Q: What is the target?

A: It is an EthD domain-containing protein from Actinomycetes, possibly just one domain of the full protein.

Q: The target sequence is: MTVKVVGLYGQPADPAGWERRYAEDHLPLAAAIPGLRAQRAAKVHGTADGSESPFYLVGELVFDDVDAVQAGMSSPEGQAAATNFAELAPPGSLLLVVEETFDRTF

The starting binder is this antibody Fv: VH: QVHLQQSGAELLRPGTSVKMSCKASGYTLTDYWMGWTKQRPGHGLEWIGDIFPLYGEINYNEKFKGKATLTADKSSSTAYMQFSSLTSEDSAIYYCARSETKGVLQPAFAYWGQGTSVTVSS VL: DIILTQDELSNPVTSGESVSISCRSSKSLQNWFAFDALNWFLQRPGQSPQLLIYLASKRASGVSDRFSGSGSGTDFTLEISRVKAEDVGVYYCQQALGSSLTFGGGTKLEIK

Where does it sit, and how is it judged?

A: The heavy chain meets the target's Pro91–Gly92 loop and the helix bearing Phe85 and Ala86. The light chain covers a largely hydrophobic patch around target Val5, Met73, Leu95 and Val97. Numbering is sequential along each chain, not by an antibody scheme. Every structure and outcome here is computed, with effects judged by a predicted interface score and nothing measured in a lab.

Q: What does heavy Leu105Gln/Gln106Arg do?

A: Heavy Leu105 rests against target Ala86, while heavy Gln106 has no lasting contact. The predicted effect is strongly negative. The variant cannot be placed reliably on the target, so contacts offer no explanation. The starting sequence remains the working design, the one each variant is built on and compared with.

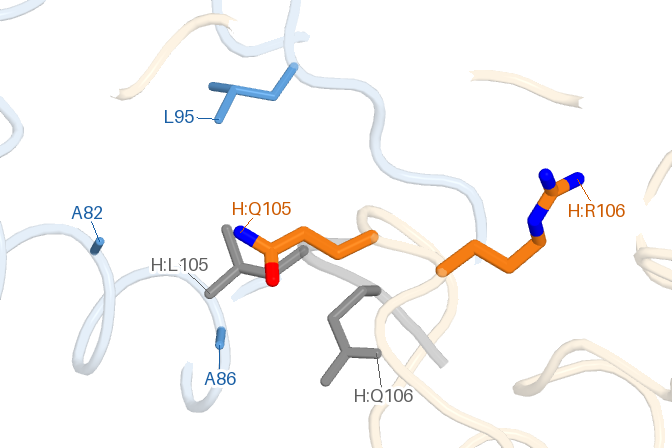
Heavy Leu105Gln/Gln106Arg near target Ala82, Ala86 and Leu95, with old side chains gray, new ones orange and target residues blue. Only one of the repeated predictions is pictured each time, with dashes for its possible hydrogen bonds; the discussion ignores those that don't recur across predictions.

Q: And heavy Leu105Gln with light Ala34Gly?

A: The leucine touches target Ala86, and the alanine target Ser74. Predicted binding is reduced. The glutamine only grazes target Phe85 and Leu95, and the glycine holds no contact. Heavy Val104 moves from target Phe85 to Leu94, and light Phe33 loses its backbone hydrogen bond to target Gln79. Packing seems to be given up for little in return.

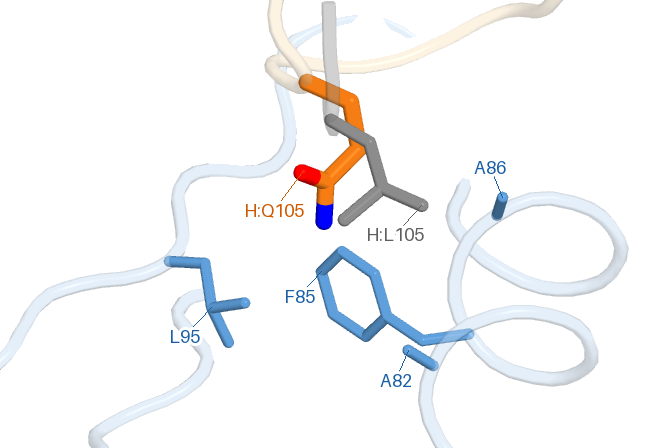
Heavy Leu105Gln beside target Ala82, Phe85, Ala86 and Leu95.

Q: What about heavy Lys102Glu/Val104Leu with light Ala34His?

A: The original residues meet target Pro91, Phe85 and Ser74, respectively. This variant is far inferior by the score and has no dependable pose. The charge reversal or the added bulk could be responsible, but their effects cannot be separated.

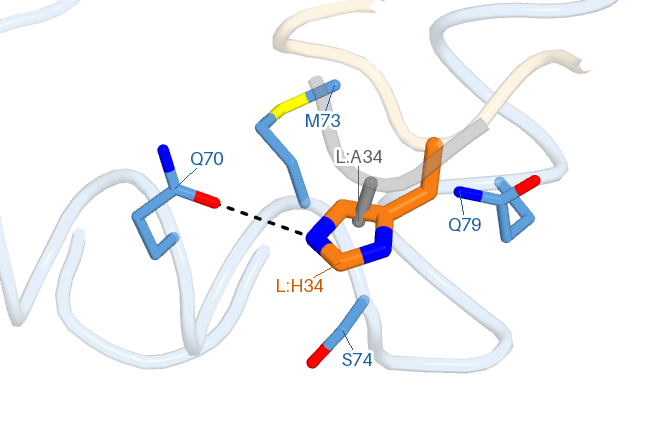
Light Ala34His with target Gln70, Met73, Ser74 and Gln79.

Q: How does heavy Asp31Gln/Leu54Met with light Trp32Tyr fare?

A: Both heavy residues lie against target Pro91, and the tryptophan covers target Val66 and Val97. The combination is computed to be unfavorable. The glutamine and tyrosine keep those partners, but the methionine merely brushes target Gly92, and the bond from light Phe33 to target Gln79 disappears. Looser packing on the target loop may contribute.

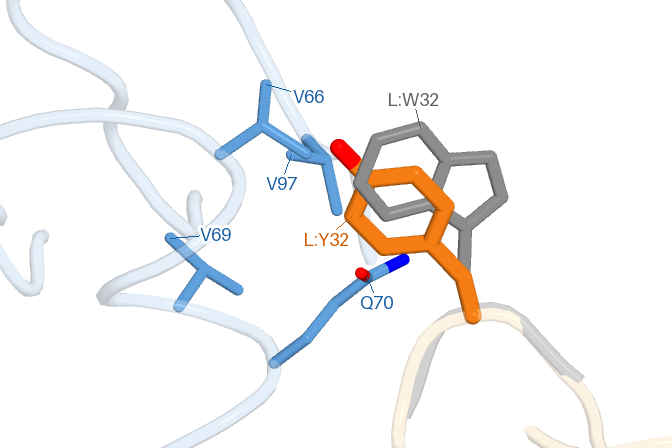
Light Trp32Tyr among target Val66, Val69, Gln70 and Val97.

Q: What happens with heavy Trp33Ala/Val104Pro and light Ala96Ser?

A: Of these, only heavy Val104 has a steady partner, target Phe85. The predicted effect is negative, and the placement becomes uncertain. Proline may restrict the binding loop, or removing the tryptophan may take away support within the antibody.

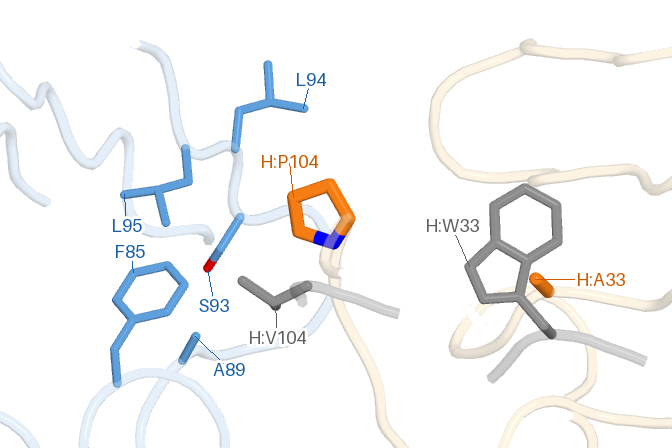
Heavy Trp33Ala/Val104Pro with target Phe85, Ala89, Ser93, Leu94 and Leu95.

Q: And heavy Phe52Tyr/Tyr55Leu with light Phe33Val?

A: Both heavy residues touch target Gly92, with the tyrosine hydrogen bonding to its backbone. Light Phe33 nestles among target Val5, Met73, Leu95 and Val97, and its backbone bonds to target Gln79. Predicted binding is sharply reduced, with no trustworthy pose. Leucine cannot make tyrosine's side-chain hydrogen bond, and valine fills less space than a ring, so either loss could matter.

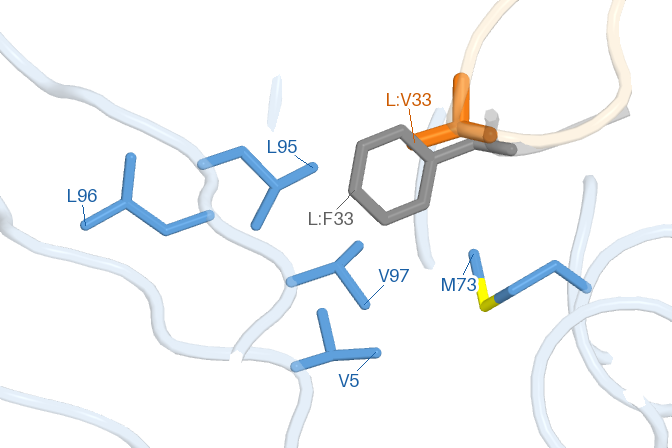
Light Phe33Val, laid onto the earlier design's pose, with target Val5, Met73, Leu95, Leu96 and Val97.

Q: What of heavy Asp31Tyr/Val104Tyr with light Ala34Gln?

A: These positions contact target Pro91, Phe85 and Ser74, in that order. The variant is computed to be highly unfavorable, and no clear arrangement emerges. Every replacement is larger, which makes crowding a plausible but untested cause.

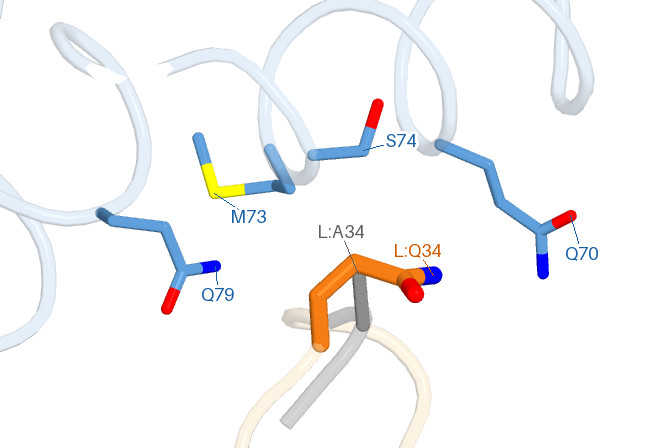
Light Ala34Gln near target Gln70, Met73, Ser74 and Gln79.

Q: How about heavy Phe52Gln/Val104Thr?

A: The phenylalanine lies over target Gly92, and the valine against target Phe85. By the score, the pair is inferior. The glutamine skims target Pro91, the threonine skims target Ser93, and heavy Leu105 leaves target Ala86. These polar replacements appear to surrender hydrophobic packing without gaining hydrogen bonds.

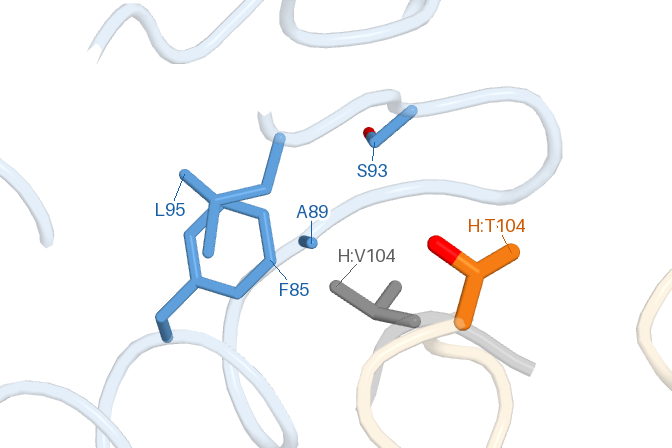
Heavy Val104Thr beside target Phe85, Ala89, Ser93 and Leu95.

Q: What does heavy Phe52Met/Leu54Phe give?

A: The old residues cover target Gly92 and Pro91, respectively. The predicted effect is negative, and the pose is too uncertain to read. Both replacements are hydrophobic, which suggests that shape also matters against this loop.

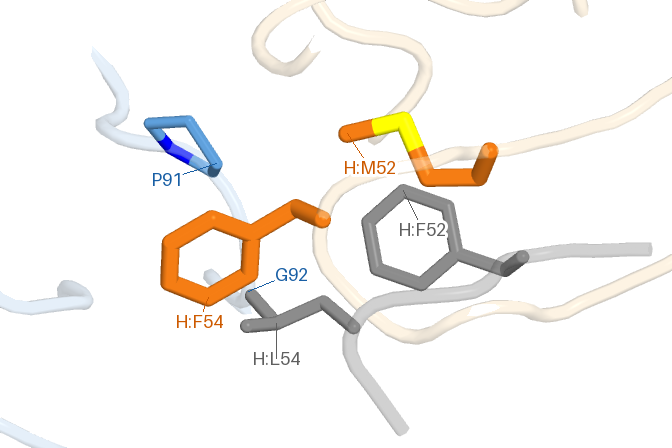
Heavy Phe52Met/Leu54Phe at target Pro91 and Gly92.

Q: And heavy Pro53Leu/Lys102Gln?

A: The proline has no steady target contact, while the lysine leans on target Pro91. Predicted binding is improved, and this becomes the working design. The leucine also stays off the target, and the glutamine just grazes target Ala86, so contacts do not explain the gain. Freeing the backbone from proline or removing a positive charge might help.

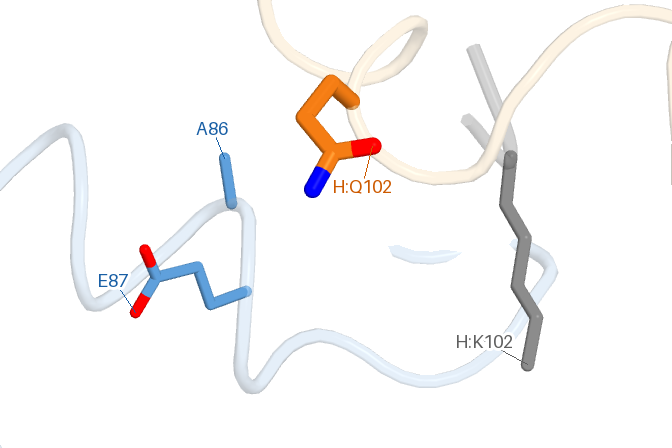
Heavy Lys102Gln near target Ala86 and Glu87, with the earlier binder laid onto the variant's pose.

Q: What happens with heavy Leu54Ala/Leu105Val?

A: In the working design, heavy Leu54 lightly touches target Pro91 and Gly92, and heavy Leu105 meets target Ala86. The change is computed to be very unfavorable, leaving no reliable placement. The shorter side chains may fail to reach their partners.

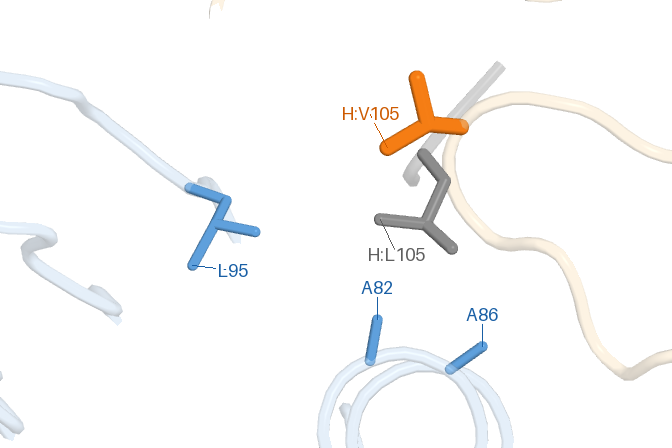
Heavy Leu105Val with target Ala82, Ala86 and Leu95.

Q: How does heavy Gly56Asp/Thr101Arg/Val104Leu fare?

A: Only the valine has steady contacts, with target Phe85, Ala86 and Ser93. Predicted binding is essentially unchanged, so these mutations are not kept. The arginine lies against target Glu87 and bonds to its backbone, while the new leucine retains target Phe85 and Ser93. Heavy Leu105 gains target Ala82, but heavy Phe52 leaves target Gly92. The gains and losses may cancel.

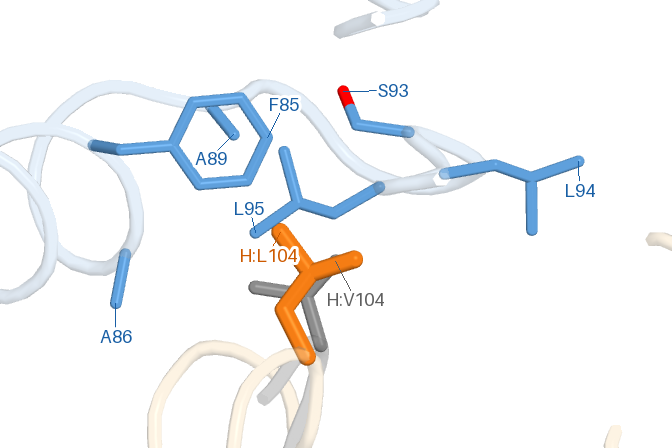
Heavy Val104Leu among target Phe85, Ala86, Ala89, Ser93, Leu94 and Leu95.

Q: What about heavy Gly103Thr/Val104Leu/Leu105Gln?

A: The glycine has no regular partner, the valine meets target Phe85, Ala86 and Ser93, and the leucine meets target Ala86. The predicted effect is positive, and all three mutations enter the working design.

Heavy Thr103 now covers target Phe85. Heavy Leu104 makes a backbone-to-backbone hydrogen bond with target Ser93, heavy Gln105 bonds to the backbone of target Leu95, and both touch target Leu94. Heavy Gln102 also pairs backbones with target Gly92. Heavy Tyr55 and Thr101 gain target Pro54 and Ala86, respectively, although light Trp32 loses contact with target Gln70 and light Phe33 its bond to target Gln79.

The heavy loop seems to align along the target's backbone much like an added strand. Heavy Val104Leu and Leu105Gln bring no gain in their earlier combinations, so their value probably depends on their neighbors.

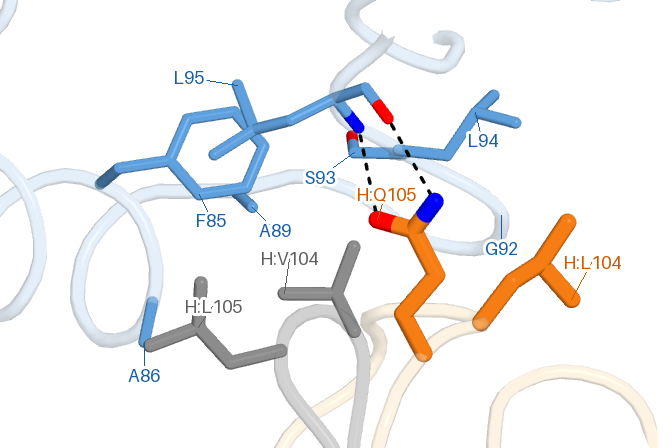
Heavy Val104Leu/Leu105Gln with target Phe85, Gly92, Ser93, Leu94 and Leu95.

Q: And heavy Phe52Ile/Gln102Val?

A: The phenylalanine sits on target Gly92, while the glutamine touches target Pro91 and pairs with the backbone of target Gly92. This variant is far inferior by the score. The isoleucine finds no steady contact, and the valine keeps target Pro91 but loses the hydrogen bond. Nearby contacts rearrange, with heavy Thr101 leaving target Ala86. Side chains that branch close to the backbone may fit this loop poorly.

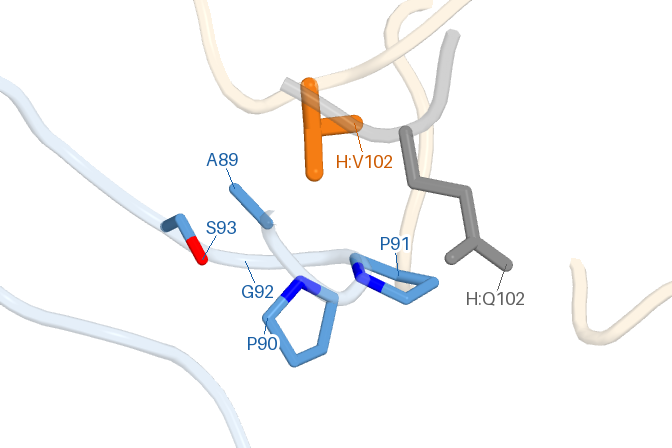
Heavy Gln102Val beside target Ala89, Pro90, Pro91, Gly92 and Ser93.

Q: What does heavy Glu57Leu with light Trp32Leu do?

A: The glutamate has no persistent contact, and the tryptophan lies on target Val66 and Val97. The pair is computed to be favorable and joins the working design. Light Leu32 keeps target Val97, and its backbone hydrogen bonds to target Gln70, perhaps because a smaller side chain lets the loop settle. Heavy Leu57 stays off the target, but it could contribute indirectly, so neither mutation gets sole credit.

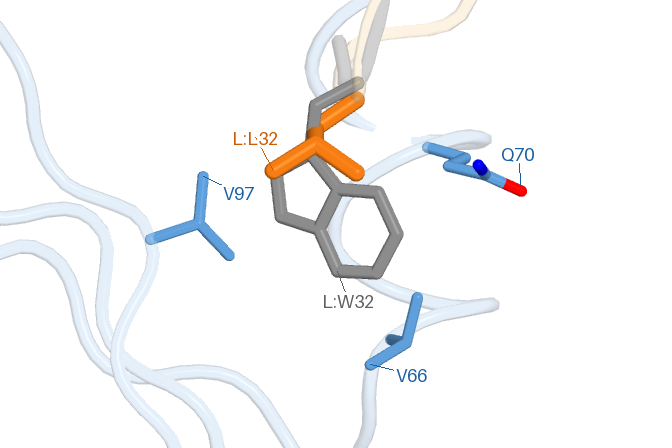
Light Trp32Leu with target Val66, Gln70 and Val97.

Q: How about heavy Gln102His with light Leu32Thr?

A: The glutamine touches target Pro90 and Pro91 and pairs with target Gly92. The leucine touches target Val97 and bonds to target Gln70. Predicted binding is greatly reduced. Yet those contacts all persist, and the histidine adds a bond to the backbone of target Ala89. Heavy Leu104 gains target Leu94 and light Ala34 gains target Gln70, while heavy Thr101 loses target Ala86. The contacts do not account for so large a drop.

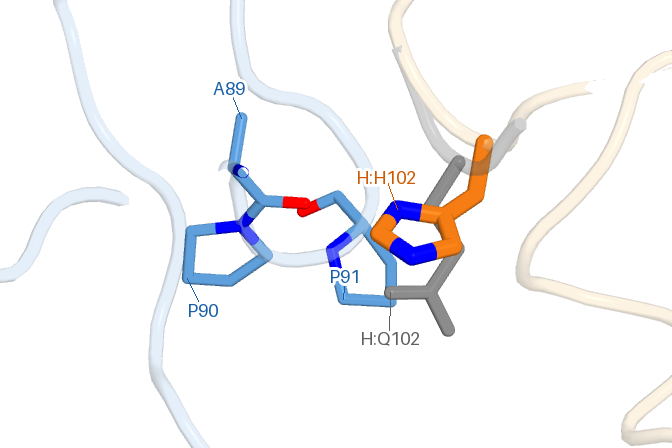
Heavy Gln102His near target Ala89, Pro90 and Pro91.

Q: What comes of heavy Phe52Ser/Gln105Phe?

A: Heavy Phe52 covers target Gly92, and heavy Gln105 touches target Leu94 while bonding to the backbone of target Leu95. The predicted effect is strongly negative, and the binder shifts position. The serine has no steady contact, while the new ring meets target Ala82, Phe85 and Leu95 without the hydrogen bond. Among other rearrangements, heavy Leu54 and Gln102 leave target Pro91. The new packing apparently cannot replace the earlier hold on the loop and strand.

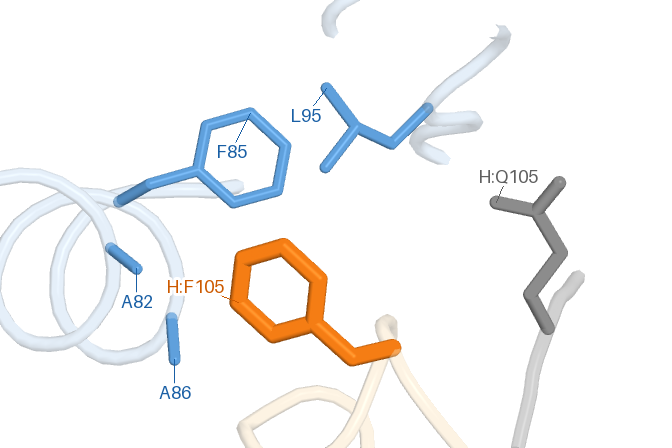
Heavy Gln105Phe with target Ala82, Phe85, Ala86 and Leu95, the earlier binder laid onto the variant's pose.

Q: And heavy Leu54Ile with light Phe35Leu?

A: Heavy Leu54 rests on target Pro91, and light Phe35 spans target Met73, Gln79 and Ala82. The variant is inferior by the score. The isoleucine keeps its partner, but light Leu35 reaches only target Gln79, and light Leu32 loses its bond to target Gln70. Losing the ring's coverage is a likely cause, though the isoleucine may share the blame.

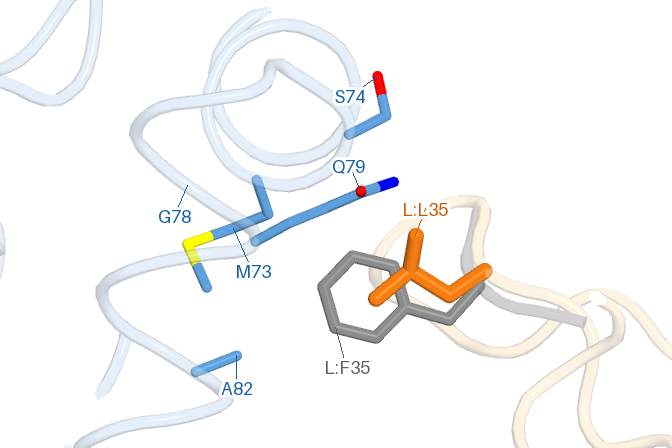
Light Phe35Leu among target Met73, Ser74, Gly78, Gln79 and Ala82.

Q: Which design is best overall?

A: It carries heavy Pro53Leu/Glu57Leu/Lys102Gln/Gly103Thr/Val104Leu/Leu105Gln and light Trp32Leu. It is far superior to the start by the score, and its interface is predicted with confidence. Its sequence is: VH: QVHLQQSGAELLRPGTSVKMSCKASGYTLTDYWMGWTKQRPGHGLEWIGDIFLLYGLINYNEKFKGKATLTADKSSSTAYMQFSSLTSEDSAIYYCARSETQTLQQPAFAYWGQGTSVTVSS VL: DIILTQDELSNPVTSGESVSISCRSSKSLQNLFAFDALNWFLQRPGQSPQLLIYLASKRASGVSDRFSGSGSGTDFTLEISRVKAEDVGVYYCQQALGSSLTFGGGTKLEIK

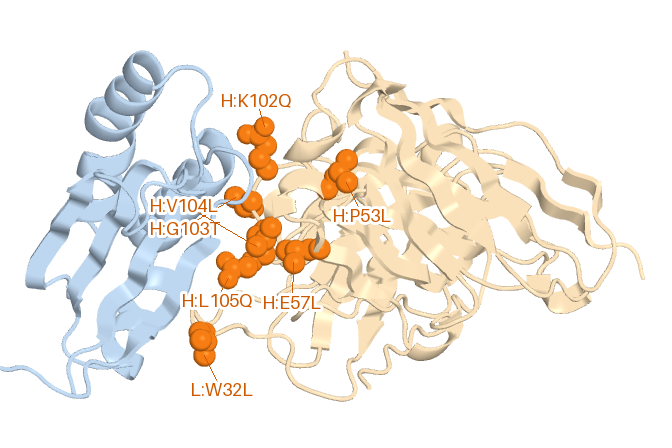
The whole final complex, with the target pale blue, the binder pale orange and side chains that differ from the start as orange spheres.

Q: What does this target want from a binder?

A: The predictions favor a heavy loop that hydrogen bonds along the target backbone at Gly92, Ser93 and Leu95. Heavy Gln102, Leu104 and Gln105 supply those bonds, with heavy Thr103 against target Phe85, and are best treated as a set. Around target Pro91 and Gly92, the favored residues are aromatic heavy Phe52, aliphatic heavy Leu54 and hydrogen-bonding heavy Tyr55.

On the light chain, the predictions favor Phe33 filling the hydrophobic patch, Phe35 spreading over the helical surface, and a medium-sized hydrophobic Leu32 beside target Val97.

They disfavor variants that replace those phenylalanines, shorten heavy positions 54 and 105 together, or put glutamate, valine or histidine at heavy 102. Each of these lessons comes from combined mutations, so the part played by any single residue remains an inference.